# Reading a minibinder's interface with a GFA family protein

Our target is a GFA family protein from Mesorhizobium, or possibly one domain of it. Its site combines charged strand residues with a more neutral stretch of loops.

Target sequence: MAEPQVREGGCQCGTVRFRVKGNPIRAGICHCLDCRKAGGSFYSAFAIWPRDAFEGAGAVGTYEGRSFCLYCGGRVYSLRDDEAEIMLGSLDQAPGDIAPEYELWIGRREEWMEPLPWAAQFQHDREPIADPATGDEAPPQAAQQPET

Starting binder, with two helices in its 64 residues: GHYKLSLEQLKQIIEALTANIAELEERDDDGDEWTQRMLKMLKEQLKEVQEQYEEQAEEEEEEQ

Predicted starting complex, target first:
């Protein structure tokens, strides 16, 4: 029986470290403005694990759920009740073995960047955001507005 | 410039590392290799940041 793969990562200076066990549930790219500003880049590339597959340590700061190293500023992950969202660029292995499967907020993609040909293209978020009080969700939106 | 943290930022990091170390030690997890590696790493980082804080505080205090 094959052992579950373990991937480790962290910030640039080593003050924040983490590991994730097994394969991610999904992986994607987001072009929205928040993702751009959070990482100082034109998109975020991430993968999602179950929360219990994740373990981290270090001097972590958090802004609106987004965690970063307090020493060097490296953006590493975002934790939710049931899921851990890992910035693919914070994993130690380079090149990595996880390819994004979809792109979000494609109306914000820079014109000089080509879409990933195998990835599903969404104008906004792929999944609805659950309402914590009632569990109601906003309708999912996929490539409904191809020009934006 | 942007590679030098203020004394206040260094204090914040020292507090965060100290808290994380205490949390991991309280976990009552005496066989977990990952936890022991993290404790070692955190204690080494704490020592480095404490030394940086002391050196920088000395420079800002006097004797220039």
């Amino acid at each position: 029986m094959a052992e579950p793969q373990v991937r480790e990562g962290g910030c640039q200076c080593g003050t924040v470290r983490f590991r994730v066990k097994g394969n991610p549930i999904r992986a994607g790219i987001c072009h929205c403005l928040d993702c751009r500003k959070a990482g100082g880049s034109f998109y975020s590339a991430f993968a999602i694990w179950p929360r219990d597959a994740f373990e981290g340590a270090g001097a972590v700061g958090t802004y609106e759920g987004r965690s970063f190293c307090l020493y060097c500023g490296g953006r590493v992950y975002s934790l939710r009740d049931d899921e851990a969202e890992i910035m693919l660029g914070s994993l130690d292995q380079a090149p990595g073995d996880i390819a994004p499967e979809y792109e979000l907020w494609i109306g914000r993609r820079e014109e000089w960047m080509e879409p990933l040909p195998w990835a599903a293209q969404f104008q906004h978020d792929r999944e609805p955001i659950a309402d914590p009080a009632t569990g109601d969700e906003a309708p999912p939106q996929a490539a409904q507005q191809p020009e934006t | 410039g942007h590679y030098k943290l203020s004394l206040e930022q260094l204090k914040q990091i020292i507090e965060a590392l100290t808290a994380n170390i205490a949390e991991l030690e309280e976990r009552d997890d005496d066989g977990d290799e990952w936890t022991q590696r993290m404790l070692k790493m955190l204690k080494e980082q704490l020592k480095e940041v404490q030394e940086q804080y002391e050196e920088q505080a000395e420079e800002e205090e006097e004797e220039q």

Every structure and binding change we discuss is a computational prediction, and none has been observed. We compare each variant with the parent, meaning the best design so far.

## The charged strands and their surroundings

We begin with Asn20Arg and Arg27Lys, and predicted binding is far weaker than the parent's. Asn20, on helix 1, hydrogen-bonds to the backbone of target Gly58, while Arg27, in the binder's loop, forms a salt bridge with target Glu55. The variant has no reliable pose, so we can only suspect that arginine is too long to sit against that backbone.

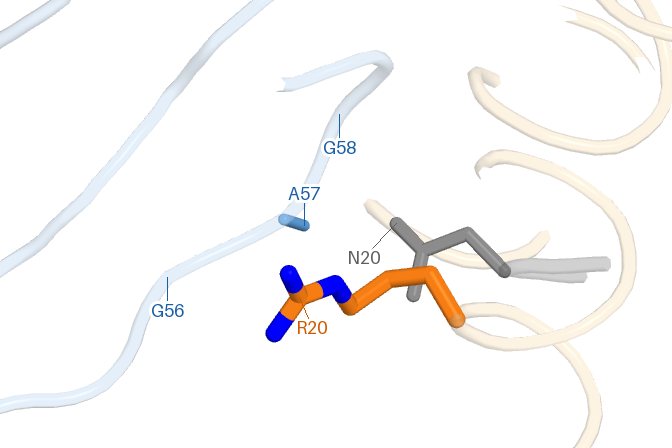
Asn20Arg beside target Gly56, Ala57 and Gly58, with the old side chain gray, the new one orange and target residues blue. These views use one predicted model apiece and draw its polar contacts as dashes; the text goes by what most predictions agree on, which may be fewer bonds.

The Arg27Tyr and Met41Ala variant is a much weaker binder in the model. Tyrosine removes the charge facing target Glu55, and alanine removes most of the helix 2 side chain lying against target Arg17. No dependable structure emerges to separate these effects.

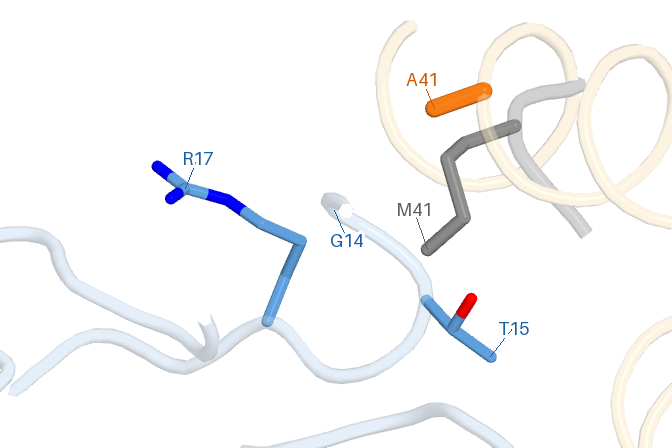
Met41Ala near target Gly14, Thr15 and Arg17.

The complex carrying Arg27Gln and Trp34Tyr is predicted to be far less tight, again with an uncertain placement. Glutamine cannot make the loop's salt bridge. On helix 2, Trp34 spans target Phe18, Arg19 and Glu55, a surface tyrosine may be too small to cover.

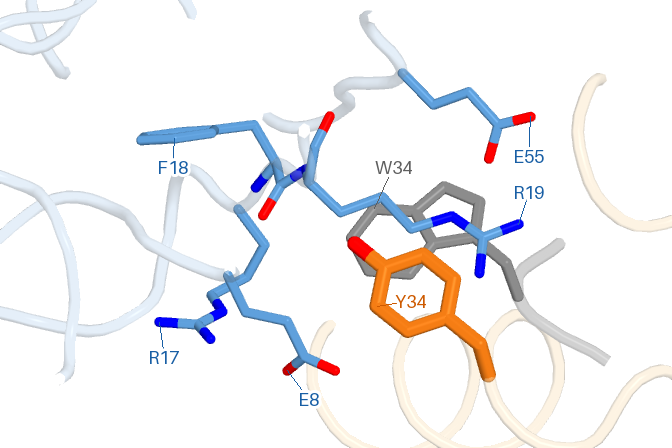
Trp34Tyr with target Glu8, Arg17, Phe18, Arg19 and Glu55.

With Arg27Leu and Met41Arg, the binder appears in the model to hold less tightly. Leu27 finds no lasting contact. Arg41 still lies against target Arg17 and adds a hydrogen bond to the target's Gly14 backbone, but the neighboring positive charges probably repel.

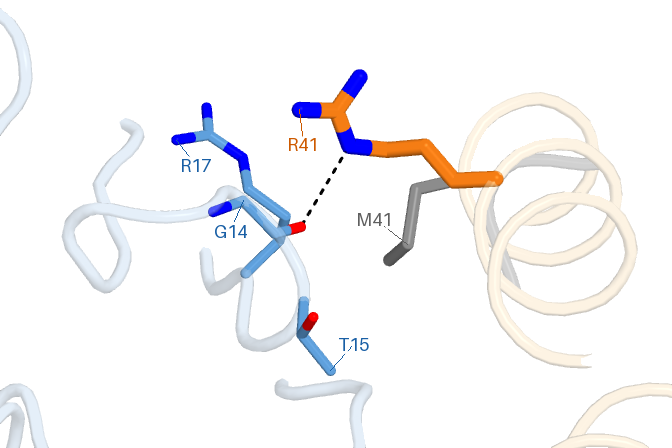
Met41Arg beside target Gly14, Thr15 and Arg17.

Next come Gln12Leu and Arg27Met, and computed binding is about on par with the parent's. Position 12, on helix 1, lets go of target Leu70, and position 27 loses target Glu55. Neither contact seems indispensable, which points to the accompanying swaps in the earlier losses.

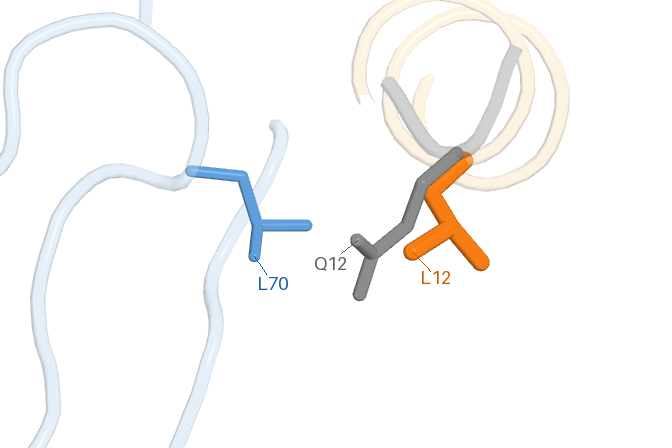
Gln12Leu near target Leu70.

The Arg27Lys and Met38Glu variant is a far weaker predicted binder. Lysine keeps the charge but does not sustain the salt bridge. On helix 2, Met38 touches target Arg17 and Ala57, whereas glutamate retains only Arg17. Despite that arginine, this spot may prefer a nonpolar side chain.

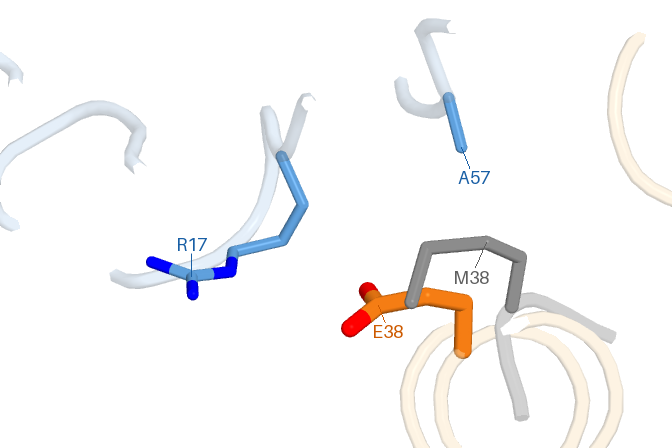
Met38Glu with target Arg17 and Ala57.

With Arg37Glu and Met38Tyr, the modelled complex is much less tight and has no trustworthy pose. Arg37, on helix 2, pairs with target Glu8, so the swap would put acid against acid. Tyrosine may also fit poorly where flexible methionine sat.

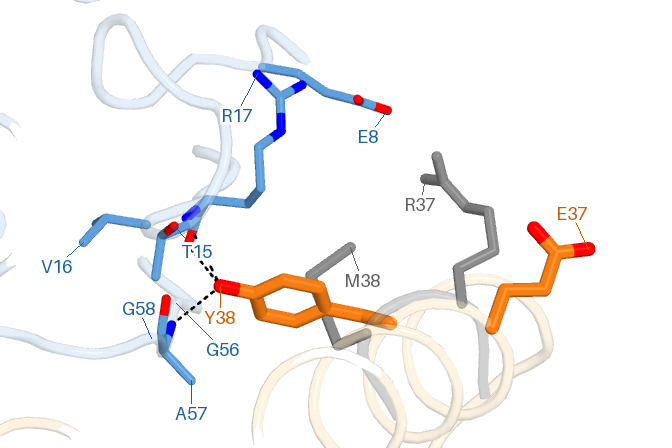
Arg37Glu and Met38Tyr near target Glu8, Arg17, Ala57 and Gly58.

Given Trp34Phe and Val49Leu, the binder is predicted to hold far less tightly. Phenylalanine shrinks the ring covering the target's strands, and leucine enlarges a helix 2 contact with target Tyr71. We cannot place this variant reliably, but both smaller aromatics at position 34 have now accompanied large losses.

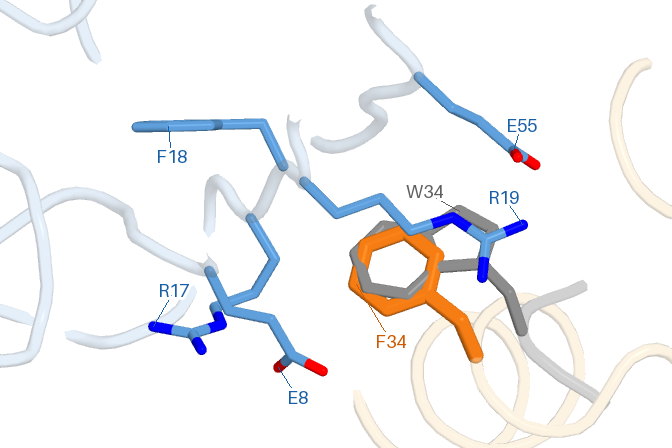
Trp34Phe with target Glu8, Arg17, Phe18, Arg19 and Glu55.

## The target's loops and the neighboring strands

For Leu5Gln with Leu42Phe, computed binding is far weaker. Leu5, in the binder's opening loop, rests on target Tyr71, and glutamine gives that up. On helix 2, position 42 trades target Gly58 for Thr15, Arg17 and Ala57. The binder shifts, with its Ile13 leaving target Leu70 and Tyr71 for Cys13, perhaps because a hydrophobic anchor is gone.

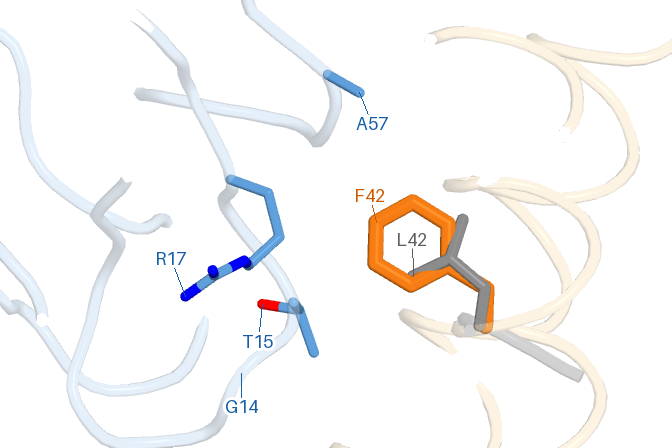
Leu42Phe near target Gly14, Thr15, Arg17 and Ala57, with the old binder overlaid on the new pose.

The Gln12Asn and Leu17Ile variant is a weaker binder by prediction. The shorter Asn12 only grazes target Leu70, while Ile17, on helix 1, keeps target Ala59. Binder Gln45 loses its hydrogen bond to target Thr15, and binder Val49 leaves target Tyr71, suggesting that isoleucine's branching alters how the helices sit.

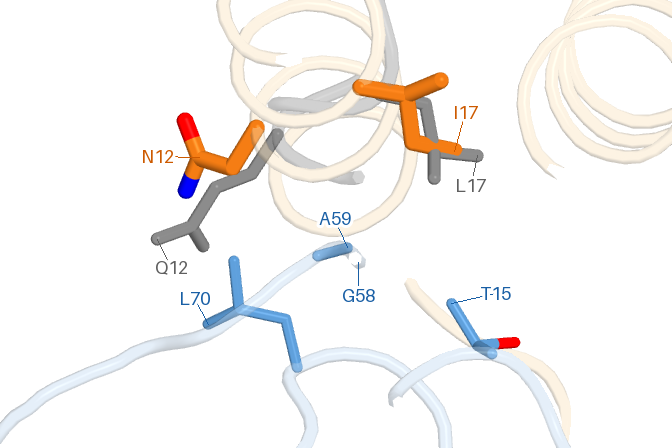
Gln12Asn and Leu17Ile with target Thr15, Gly58, Ala59 and Leu70.

The complex with Asn20Ser and Thr35Arg is predicted to be tighter, and this variant becomes the parent. Serine keeps the backbone hydrogen bond to target Gly58 and also nestles against it, while binder Leu24 gains target Ala57. On helix 2, Thr35 only brushes target Glu55, but arginine forms a salt bridge there, despite target Arg19 nearby. The bonds from binder Arg27 and Gln45 lapse. Either swap, or both, could explain the gain.

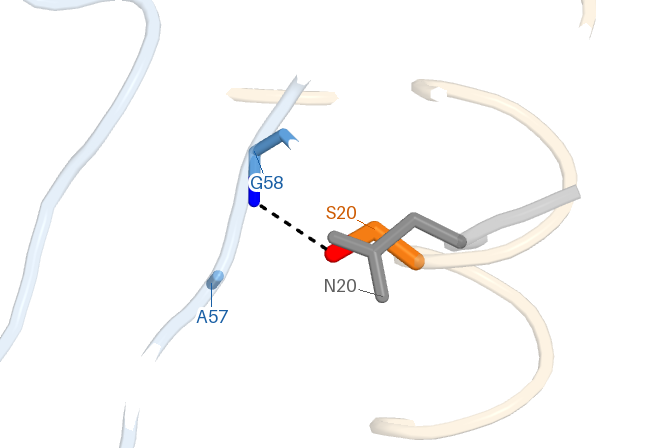
Asn20Ser beside target Ala57 and Gly58.

With Gln12Glu and Leu17Lys, the modelled binder holds far less tightly than this new parent. Glu12 makes fuller contact with target Leu70, but Lys17 gives up leucine's packing against target Gly58 and Ala59, and binder Leu24 loses target Ala57. A charge probably suits this nonpolar patch poorly.

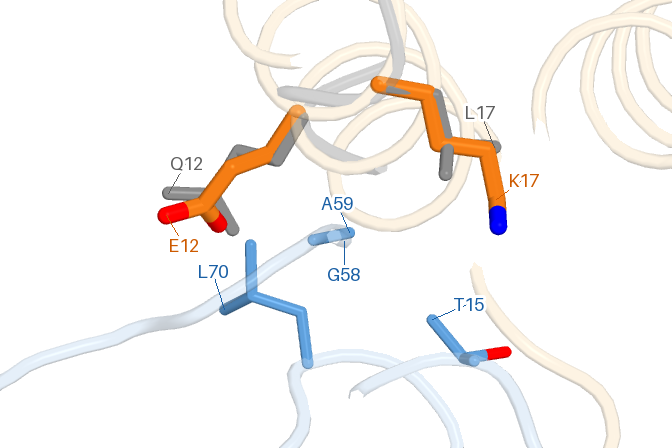
Gln12Glu and Leu17Lys with target Thr15, Gly58, Ala59 and Leu70.

For Ala16Ile with Trp34Lys, predicted binding is far weaker. The binder takes a different pose, in which position 16, on helix 1, moves from target Ala59 to Thr15 and Tyr71. Lys34 reaches the target's Asp52 backbone and Glu55, but loses the rest of tryptophan's broad footprint, a likely reason for the move.

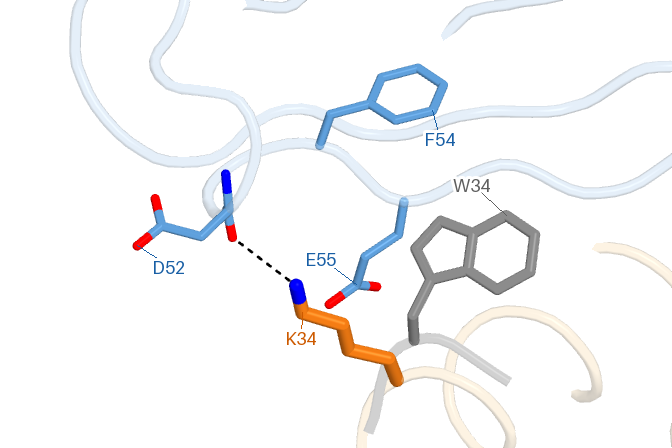
Trp34Lys near target Asp52, Phe54 and Glu55, with the old binder overlaid on the new pose.

The Ala16Met and Ser20Thr variant is a weaker binder in the calculation. Methionine adds target Leu70 to its Ala59 contact, and threonine keeps serine's interactions with target Gly58. Binder Gln45 regains its hydrogen bond, while binder Met38 loses target Ala57. These contacts do not clearly explain the decline.

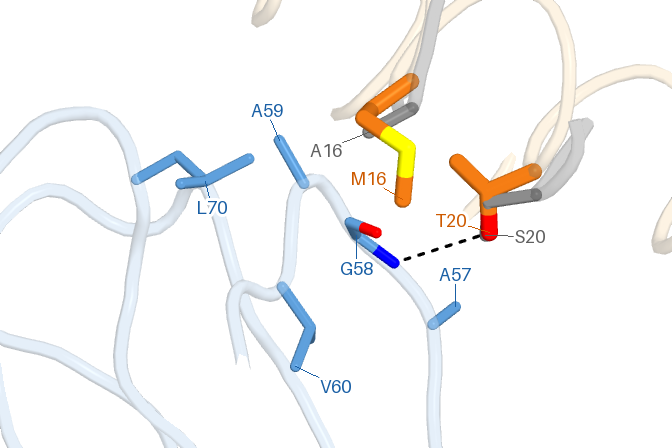
Ala16Met and Ser20Thr with target Ala57, Gly58, Ala59 and Leu70.

The complex bearing Ala16Leu and Leu17Thr is predicted to be less tight. Leu16 also reaches target Leu70, but Thr17 leaves target Gly58 and scarcely meets Ala59. Binder Leu24 and Leu42 lose their target contacts too, so leucine at 17 may support the packing around it.

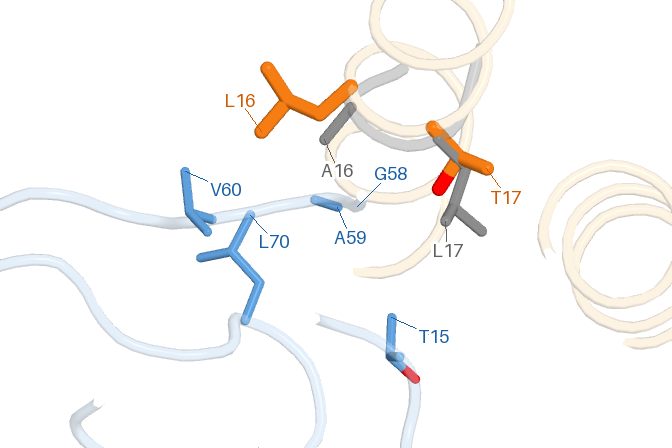
Ala16Leu and Leu17Thr with target Thr15, Gly58, Ala59 and Leu70.

With Ile13Val and Leu42Phe, the binder is predicted to hold more tightly, and we carry both forward. Valine, on helix 1, keeps target Leu70 and Tyr71. Phenylalanine retains target Gly58 and spreads across Thr15, Arg17 and Ala57. A few neighboring contacts fade, but the salt bridge from binder Arg27 returns. The same phenylalanine accompanied a large loss alongside Leu5Gln, so its context, perhaps the intact Leu5, seems to matter.

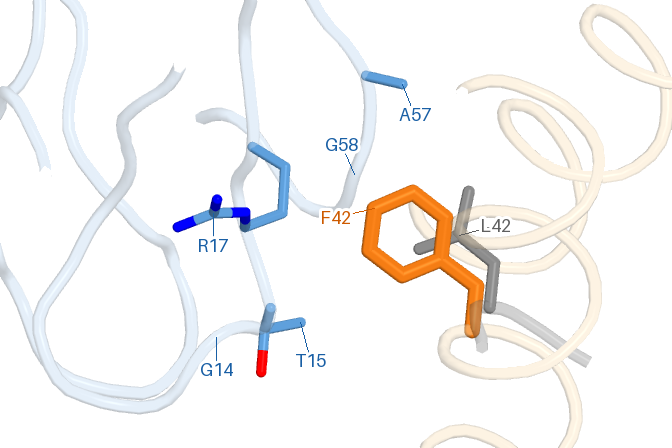
Leu42Phe with target Gly14, Thr15, Arg17, Ala57 and Gly58.

For Ala16Tyr with Gln45Arg, computed binding is roughly level, and the parent stays. Tyrosine touches target Leu70 as well as Ala59, and arginine, on helix 2, preserves the hydrogen bond to target Thr15. Bulk at position 16 can apparently be accommodated, though this pair brings no clear benefit.

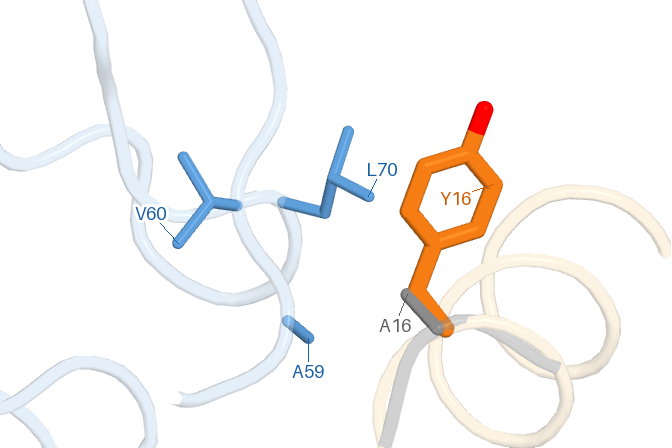
Ala16Tyr beside target Ala59, Val60 and Leu70.

## The interface as a whole

The best design carries Ile13Val, Asn20Ser, Thr35Arg and Leu42Phe. It has a confidently modelled interface and is predicted to bind far more strongly than the start.

Final sequence: GHYKLSLEQLKQVIEALTASIAELEERDDDGDEWRQRMLKMFKEQLKEVQEQYEEQAEEEEEEQ

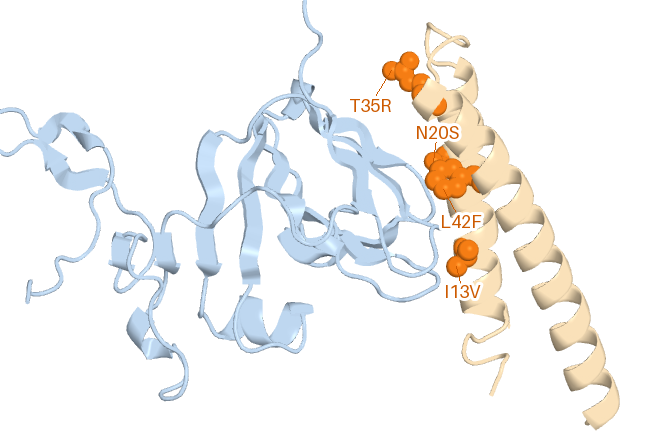
The final complex, with the target pale blue, the binder pale orange and side chains that differ from the start as orange spheres.

So what does this target want? Because the swaps come in pairs, each preference is an inference. On the target's strands, the predictions favor a broad tryptophan at binder position 34, methionines at 38 and 41 against target Arg17, and arginines at 35 and 37 facing target Glu55 and Glu8. The salt bridge from binder Arg27 looks optional.

Around target Gly58, they favor a small hydrogen-bonding serine at 20, leucine at 17 and phenylalanine at 42. At target Leu70 and Tyr71, they favor nonpolar side chains, here the binder's Leu5, Val13 and Val49.

They argue against smaller side chains at 34, a polar residue at 5, charges at 17, 38 or 41, and an acid at 37. Enlarging position 16 adds contacts, but none of those variants improves predicted binding.